# A nanobody against an XRE family transcriptional regulator

The binder covers a largely helical surface of an XRE family transcriptional regulator, where exposed leucines and isoleucines lie among charged side chains and short loops.

Target sequence: MDSASELRERVKTMRRSAMAAALRNINLHVFKSKASAKQLSEYVADRLEVEPIEVRLWLIGEGVPESHVAGLLAVLNENSVWARHQLLPSERLAKAYEEDLYA

Starting nanobody: QVQLVESGGGSVQAGGSLRLSCAASGVTDSFVIMGWFRQAPGKQREFVAAISESGSYTYYADSVKGRFTITRDNAKNTMYLQMDSLKPEDTAVYYCNAIDDDYDISGDQYWGQGTQVTVSS

In silico complex, binder last:
């Protein structure tokens, strides 16, 4: 796998991690960290008008799809301050993060 | 105790096909998602495909879409990954996993031990 391919896989990993962090943030602010994964997926799915299973698939796949980023940001920003790049980091951001780790 | 056992790995030339199986045993009636991940040596684990319990929802990584097909046989408690048009880049250890209904977002999942797939050019 060449350097460009490795960077693309790192971006997907960052997106997956960001989806998990988003759900933990919602759990903290809406449910006082007491909701189950099932309850969180149902809450988000209802707000985004998707099925709960799709939200759970985002957690194991490649994070939130671009088509649902705005909806998820709206949910997060009811109680927090989130920007698009925190859910969908670019290859440029992923590369900058890696360089800082080894600086 | 839940056990996931992969089989069907092996060596094949590029352009060939393989079918992986993941047999689940133990208390498995709460699984809501089963899926496949893969990892090449020195690389990060990569998502490949997932399927819901009913089989109604499937999801594929872009790198395998159109070439791989995930299916489920709930009567046999077995999930399959049909891999067609294989490329050397598909060489990895393939792991099945399962997520039960009580899965928390900290990442508690069930994992198999893996099966090696090697695609030579």
């Amino acid at each position: 796998m060449d350097s460009a391919s490795e960077l693309r896989e790192r971006v997907k990993t960052m997106r997956r991690s960001a989806m998990a962090a988003a759900l933990r943030n919602i759990n903290l602010h809406v449910f006082k960290s007491k909701a189950s994964a099932k309850q969180l997926s149902e809450y988000v799915a209802d707000r985004l008008e998707v099925e709960p299973i799709e939200v759970r698939l985002w957690l194991i796949g490649e994070g939130v799809p671009e088509s649902h980023v705005a909806g998820l940001l709206a949910v997060l920003n009811e109680n927090s301050v989130w920007a698009r790049h925190q859910l969908l980091p670019s290859e440029r951001l992923a590369k900058a993060y890696e360089e800082d780790l080894y600086a | 105790q839940v056990q996931l056992v992969e089989s069907g790995g092996g060596s094949v030339q590029a352009g060939g096909s393989l079918r992986l199986s993941c047999a689940a045993s133990g208390v498995t009636d709460s699984f809501v998602i089963m899926g496949w991940f893969r990892q090449a040596p020195g690389k990060q684990r990569e998502f490949v495909a997932a399927i819901s319990e009913s089989g109604s929802y499937t999801y594929y990584a872009d790198s395998v879409k159109g070439r791989f097909t995930i299916t489920r046989d709930n009567a046999k408690n077995t999930m399959y990954l049909q891999m067609d048009s294989l490329k050397p880049e598909d060489t990895a250890v393939y792991y099945c996993n399962a997520i039960d209904d009580d899965y928390d977002i900290s990442g508690d999942q069930y994992w198999g031990q893996g099966t090696q797939v090697t695609v030579s050019s």

All structures here come from modelling, and every effect on binding is a prediction drawn from them, with nothing measured. Residues are numbered sequentially along each chain, without an antibody numbering scheme.

At the outset, binder Ile33 in CDR1 rests against target Ile53, Arg56, Leu57 and Ile60. The binder's framework residues Phe37 and Phe47 and its CDR3 residue Ile99 also meet target Ile60, while binder Asp101 forms a salt bridge with target Arg56. Each trial mutates the working design, the best binder so far, and is judged against it.

## Tyr59Leu + Tyr103Trp

What is Tyr59Leu + Tyr103Trp predicted to do to affinity for the target?

Result: It raises predicted affinity, and both mutations enter the working design. In CDR2, binder Tyr59 lies against target Gly61, whereas the leucine only grazes Leu57 and Gly61. In CDR3, binder Tyr103 skims target Ala37 and Arg56, whereas the larger tryptophan packs against the target's Leu59. Binder Lys43 also reaches target Met1. Extra nonpolar contact could help, but this trial cannot divide the credit between the mutations.

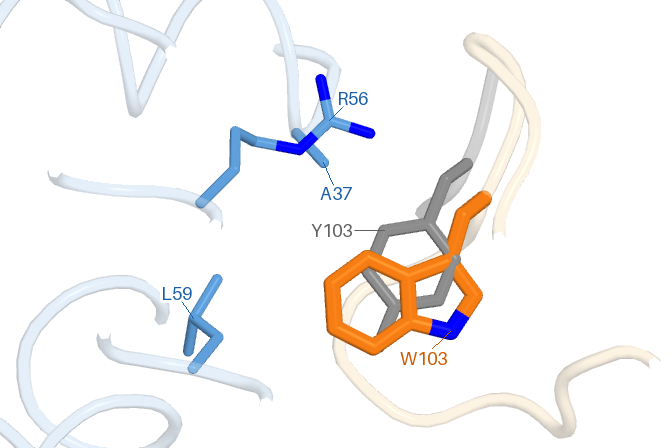
Tyr103Trp beside target Ala37, Arg56 and Leu59, with the old side chain in gray, the new one in orange and target residues in blue. The close-ups each come from a single predicted structure, whose polar contacts are dashed; some don't hold up in repeat predictions, and the text doesn't count them.

## Tyr57Gly

If Tyr57Gly went into the binder, would the modelled complex be more or less stable?

Result: Less stable in the model, so tyrosine stays. This CDR2 ring covers target Glu51, Ile53 and Glu54, while glycine manages only a faint touch on Leu57. The contact between binder Lys43 and target Met1 also disappears. The position probably needs a side chain long enough to reach the target helix.

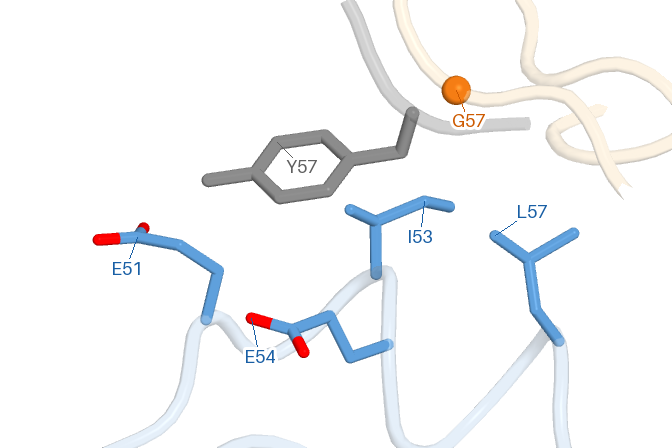
Tyr57Gly with target Glu51, Ile53, Glu54 and Leu57.

## Ser52Lys

Does the Ser52Lys variant lose predicted affinity for the target?

Result: Yes, a great deal of predicted affinity is lost, and serine is kept. Binder Ser52 in CDR2 sits against target Ile53. The variant cannot be placed reliably, so its contacts are unknown, but a long, charged side chain plausibly fits badly where a small one meets a hydrophobic neighbor.

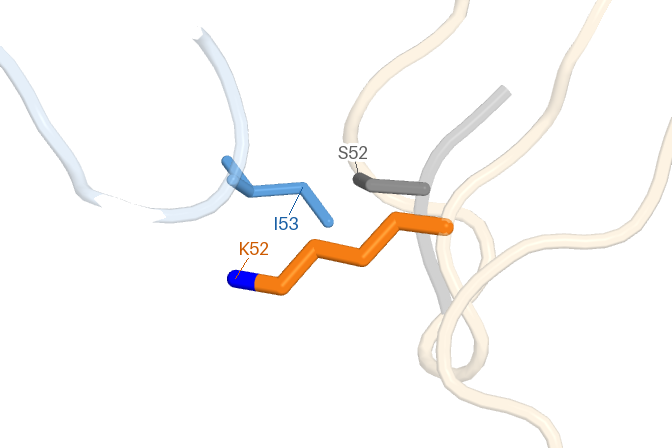
Ser52Lys with target Ile53.

## Ile33Tyr

Compare the Ile33Tyr variant with the working design: which is expected to bind more tightly?

Result: The working design is, and it keeps Ile33. That isoleucine nestles among target Ile53, Arg56, Leu57 and Ile60. Tyrosine yields no dependable model of the complex. A broad ring with a polar tip may be too bulky for a spot that suits a compact aliphatic side chain.

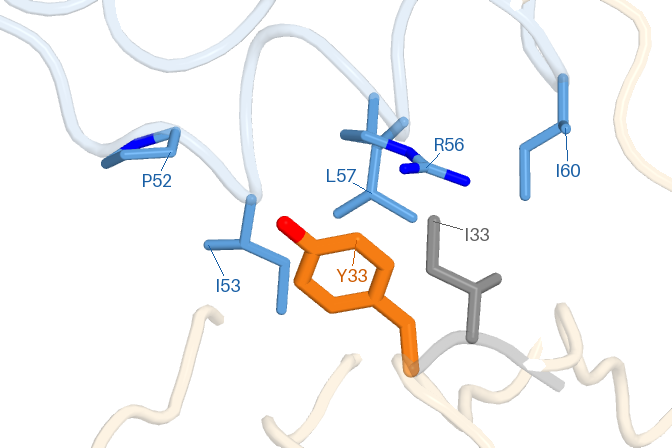
Ile33Tyr with target Pro52, Ile53, Arg56, Leu57 and Ile60.

## Tyr57Gly + Leu59Phe

Briefly, what is the prediction for Tyr57Gly + Leu59Phe and binding?

Result: Predicted binding is severely impaired, and neither mutation is kept. In the working design, binder Tyr57 covers target Glu51, Ile53 and Glu54, and binder Leu59 brushes Leu57 and Gly61. The variant's placement is uncertain. Since glycine alone costs less, phenylalanine seems to add to the damage, at least in this pairing.

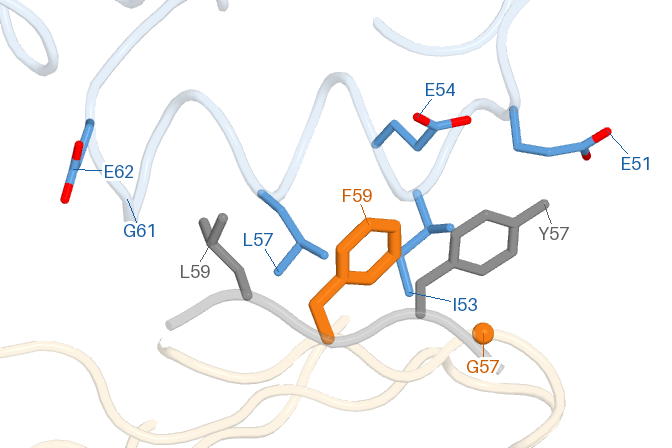
Leu59Phe + Tyr57Gly with target Glu51, Ile53, Glu54, Leu57, Gly61 and Glu62.

## Tyr57Arg

Is Tyr57Arg predicted to leave the target bound more firmly than the working design does?

Result: Yes, more firmly by prediction, and Arg57 joins the working design. Where tyrosine simply lies over target Glu51, Ile53 and Glu54, arginine makes a salt bridge with Glu54 and packs against Leu57. Binder Asp101 also gains contact with target Lys38. Arginine appears to offer both the reach that glycine lacks and a charge that complements this acidic edge.

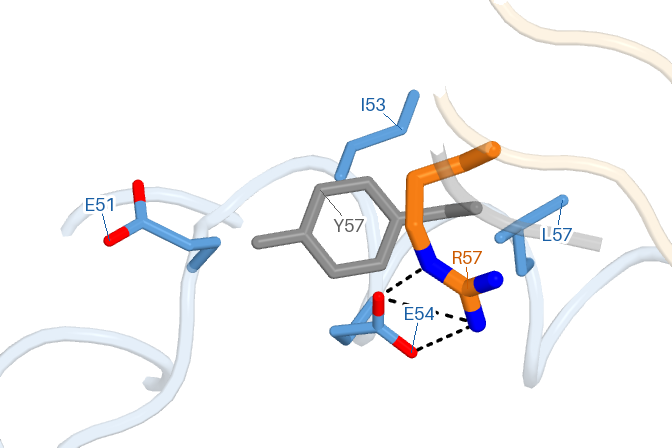
Tyr57Arg with target Glu51, Ile53, Glu54 and Leu57.

## Trp103Tyr

What does Trp103Tyr do to computed affinity?

Result: It leaves computed affinity about where it is, and tryptophan stays. Binder Trp103 now packs against target Ala37, Arg56 and Leu59, while tyrosine barely reaches Ala37. The extra packing apparently counts for little here. This reversal hints that Tyr59Leu supplies the gain in the first trial, although the binder has since acquired Arg57.

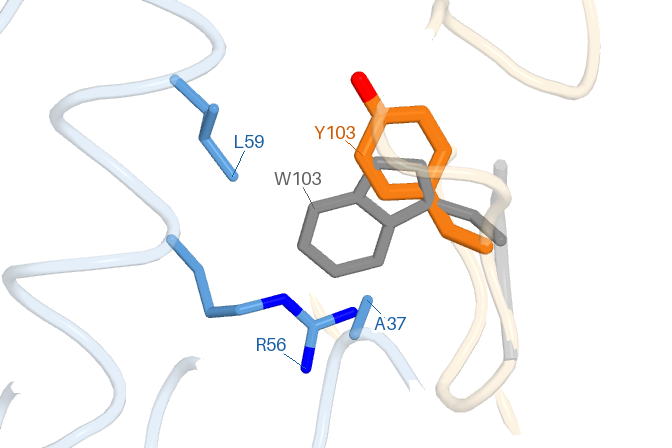
Trp103Tyr with target Ala37, Arg56 and Leu59.

## Leu59Val + Asp101Asn

With Leu59Val + Asp101Asn in the binder, would the predicted complex be more or less stable?

Result: Much less stable, according to the prediction, and both mutations are dropped. Binder Leu59 lightly touches target Leu57 and Gly61. Binder Asp101 packs against target Lys38 and holds Arg56 through a salt bridge and a backbone hydrogen bond. No trustworthy arrangement emerges for the variant. Removing a negative charge beside these basic residues may hurt, but the shortened side chain at 59 could also be responsible.

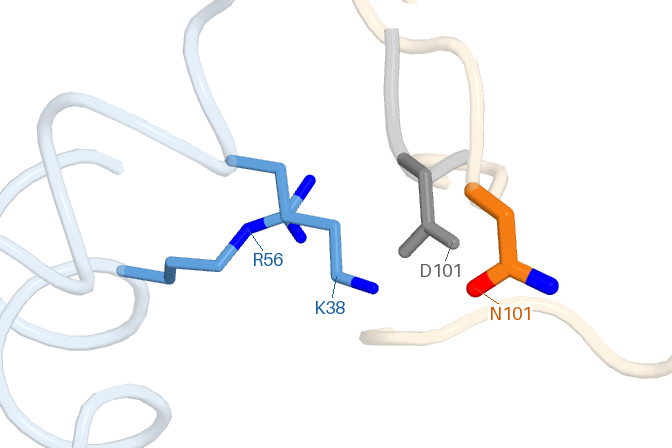
Asp101Asn with target Lys38 and Arg56.

## Leu59Met + Asp101Lys

Is the Leu59Met + Asp101Lys variant expected to lose affinity?

Result: Yes, expected affinity falls, and the working design stands. Methionine packs against target Leu57 more fully than leucine does. Lysine, however, gives up the aspartate's salt bridge and hydrogen bond to target Arg56, and scarcely meets either Arg56 or Lys38. Placing a positive charge among positive neighbors is a plausible cause, though the mutations are not tested separately.

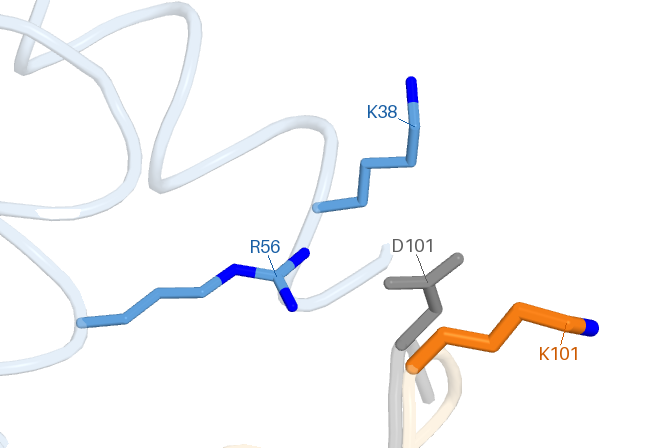
Asp101Lys with target Lys38 and Arg56.

## Asp100Glu

Which binds more tightly in the model, the Asp100Glu variant or the working design?

Result: Neither; the predictions look equivalent, and aspartate remains. Both versions of this CDR3 residue make a backbone hydrogen bond to target Arg56. A bond made through the main chain need not depend on side-chain length, which probably explains the tolerance.

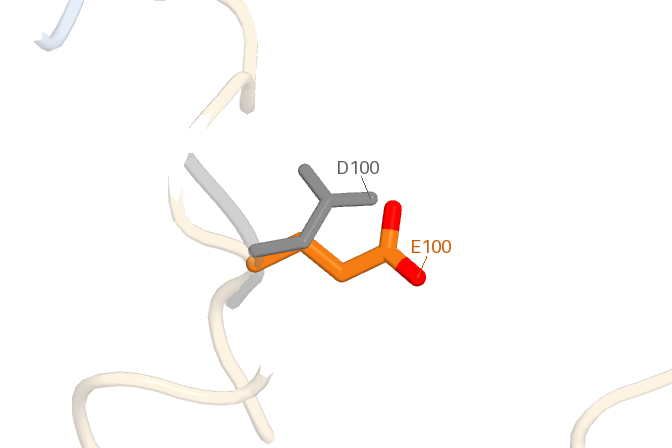
Asp100Glu, with no target residue near enough to be drawn.

## Ser52Thr + Leu59Ser

In short, how does Ser52Thr + Leu59Ser affect predicted binding?

Result: It greatly impairs predicted binding, and neither change is carried forward. The light contact of binder Leu59 with target Leu57 and Gly61, and that of binder Ser52 with Ile53, give way to a model too uncertain to read. Threonine may crowd position 52, as lysine may, or serine may be too small and polar at 59. The trial cannot distinguish these.

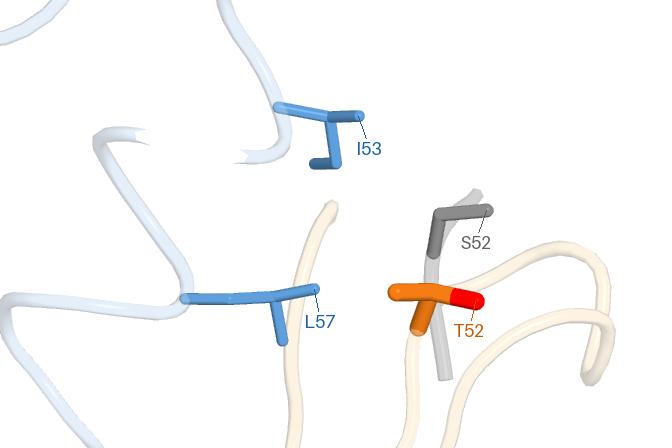
Ser52Thr with target Ile53 and Leu57.

## Leu59Val

Does the model have Leu59Val holding the target more firmly than the working design does?

Result: No, less firmly in the model, so leucine stays. Valine packs against target Leu57, whereas leucine only brushes Leu57 and Gly61, so the contacts do not explain the loss. The drop is smaller than with Leu59Val + Asp101Asn, suggesting that asparagine adds harm of its own in that pair.

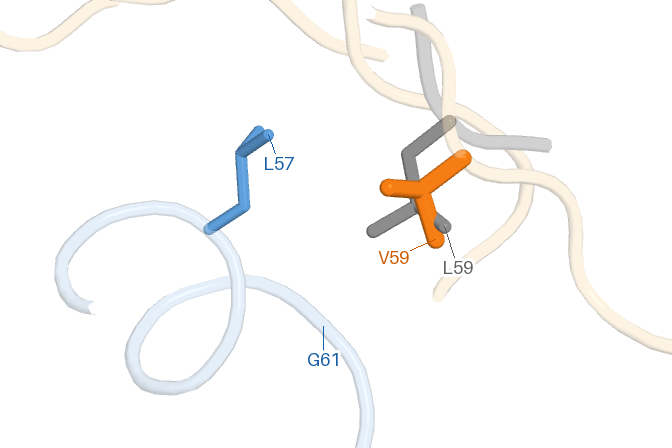
Leu59Val with target Leu57 and Gly61.

## Asp100Glu + Asp101Glu

What is Asp100Glu + Asp101Glu expected to do to affinity?

Result: Expected affinity hardly moves, and both aspartates are retained. The backbone hydrogen bonds from both positions to target Arg56 survive, as does the packing of position 101 against Lys38. Glu101 loses the salt bridge to Arg56, while binder Ile105 gains contact with target Ala20. Set beside the asparagine and lysine variants, this suggests that negative charge at 101 matters more than that particular salt bridge.

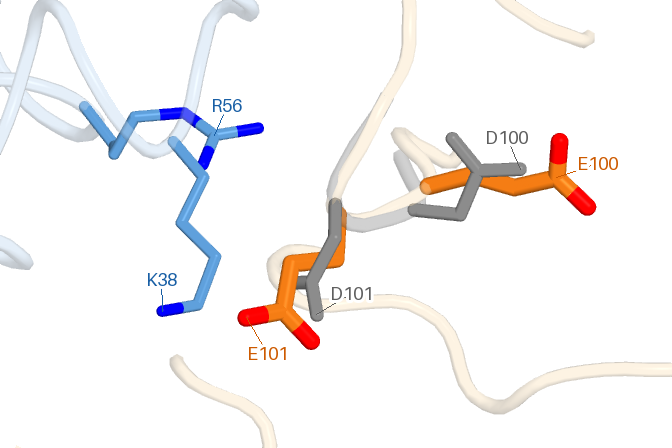
Asp101Glu + Asp100Glu with target Lys38 and Arg56.

## Val32Ile

If Val32Ile went into the binder, would the computed complex be more or less stable?

Result: Far more stable as computed, and Ile32 enters the working design. In CDR1, valine only grazes target Ile53 and Arg56. Isoleucine, one carbon larger, packs against Ala37, Lys38 and Arg56, whose long basic side chains offer nonpolar stems.

Contacts change elsewhere too. Binder Phe37 gains target Arg16, binder Phe47 gains Glu62, and binder Arg57 gains Ile53. Binder Ile33 loses target Ile53, and binder Ile105 loses Leu23. Binder Asp101 gives up its salt bridge to target Arg56 and now hydrogen bonds with Ser36 and the backbone of Ala37 and Lys38. The gain may reflect this broader resettling as well as the local packing.

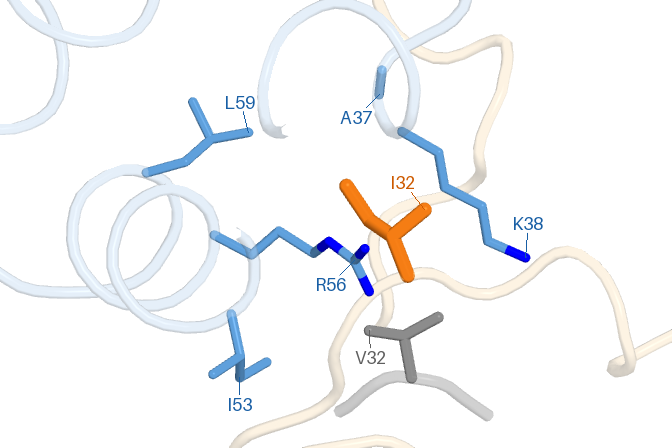
Val32Ile with target Ala37, Lys38, Ile53, Arg56 and Leu59.

## Gly35Asn

Does the Gly35Asn variant lose affinity in the prediction?

Result: Yes, predicted affinity drops sharply, and glycine is kept. Binder Gly35, at the end of CDR1, just touches target Ile60. With asparagine, the binder finds no convincing position. Glycine probably leaves room for Ile60 among the surrounding hydrophobic binder residues, and a polar side chain would intrude there.

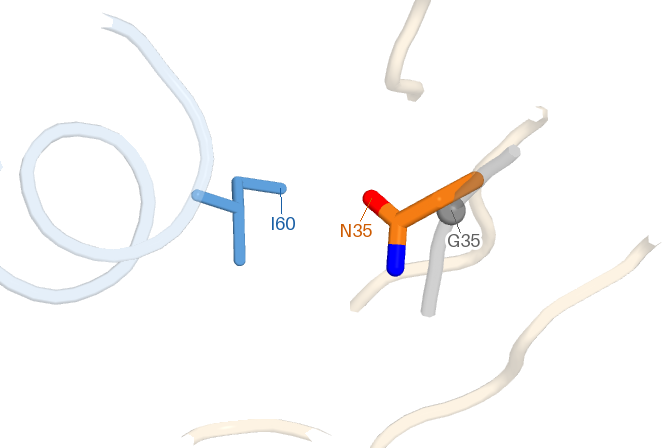
Gly35Asn with target Ile60.

## Arg57Tyr + Asp101Glu

Compare the Arg57Tyr + Asp101Glu variant with the working design: which is predicted to bind more tightly?

Result: The working design is, by a wide margin, and it stays unchanged. Tyrosine returns to target Glu51, Ile53 and Glu54, sacrificing arginine's salt bridge with Glu54 and its packing on Leu57. Glu101 still touches target Lys38 but loses the hydrogen bonds to Ser36, Ala37 and Lys38.

The binder also shifts. Its Ile32 and Ile33 gain target Ile53, but its Phe37, Phe47 and Ala50 lose target Arg16, Glu62 and Ile60, respectively, and its Asp62 approaches the like-charged target Glu62. Tyrosine is already known to fare worse at 57. Glutamate at 101, tolerated earlier, may be too long for the hydrogen bonds now made there, but its share is not isolated.

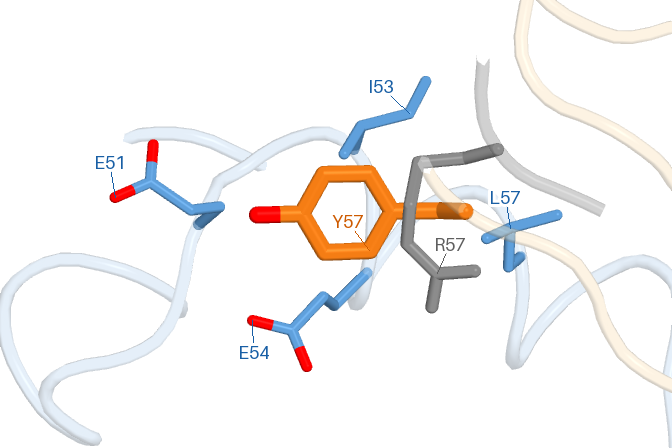
Arg57Tyr with target Glu51, Ile53, Glu54 and Leu57.

## Asp104Asn

Briefly, what does the model say about Asp104Asn and binding?

Result: It predicts essentially no effect, and aspartate stays. Binder Asp104 in CDR3 packs against target Arg24, forms a salt bridge with it and hydrogen bonds to Asn27. Asparagine instead bonds to the backbone of target Ala35 and Ala37 and rests against Leu40. One set of contacts seems to compensate for the other.

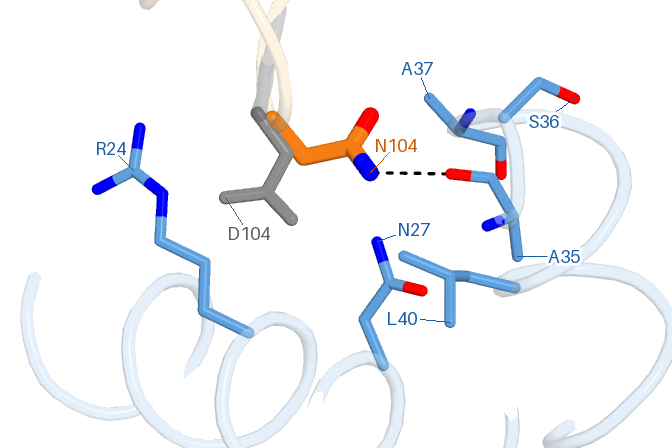
Asp104Asn with target Arg24, Asn27, Ala35, Ser36, Ala37 and Leu40.

## The resulting design

The best design overall carries Val32Ile + Tyr57Arg + Tyr59Leu + Tyr103Trp. It is predicted to bind far better than the starting nanobody, and its interface is modelled with confidence.

Final sequence: QVQLVESGGGSVQAGGSLRLSCAASGVTDSFIIMGWFRQAPGKQREFVAAISESGSRTLYADSVKGRFTITRDNAKNTMYLQMDSLKPEDTAVYYCNAIDDDWDISGDQYWGQGTQVTVSS

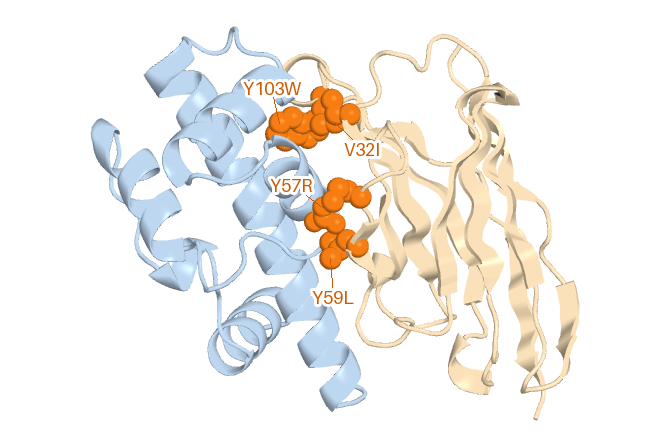
The whole final complex, with the target in pale blue, the binder in pale orange and side chains that differ from the start as orange spheres.

## What this target wants from a binder

The predictions favor a snug hydrophobic surround for target Ile60, supplied by binder Ile33, Phe37, Phe47, Ala50 and Ile99, of which only Ile33 is varied here. They favor isoleucine at binder position 32, against target Ala37, Lys38 and Arg56, and arginine at 57, pairing with target Glu54 while lying along Ile53 and Leu57. Leucine is the preferred residue at binder position 59, though its contacts do not show why.

In CDR3, the models favor an acidic residue at 101, with aspartate the safer choice for hydrogen bonding to the target's Ser36 to Lys38 stretch. There is more latitude nearby: in the designs where they are tried, glutamate at 100, tyrosine at 103 and asparagine at 104 change little.

The predictions disfavor enlarging binder Gly35 or Ser52, putting a bulky ring at 33, stripping the side chain from 57 or shortening Leu59 to valine. On the evidence of paired mutations, they also argue against neutralizing or reversing the charge at 101.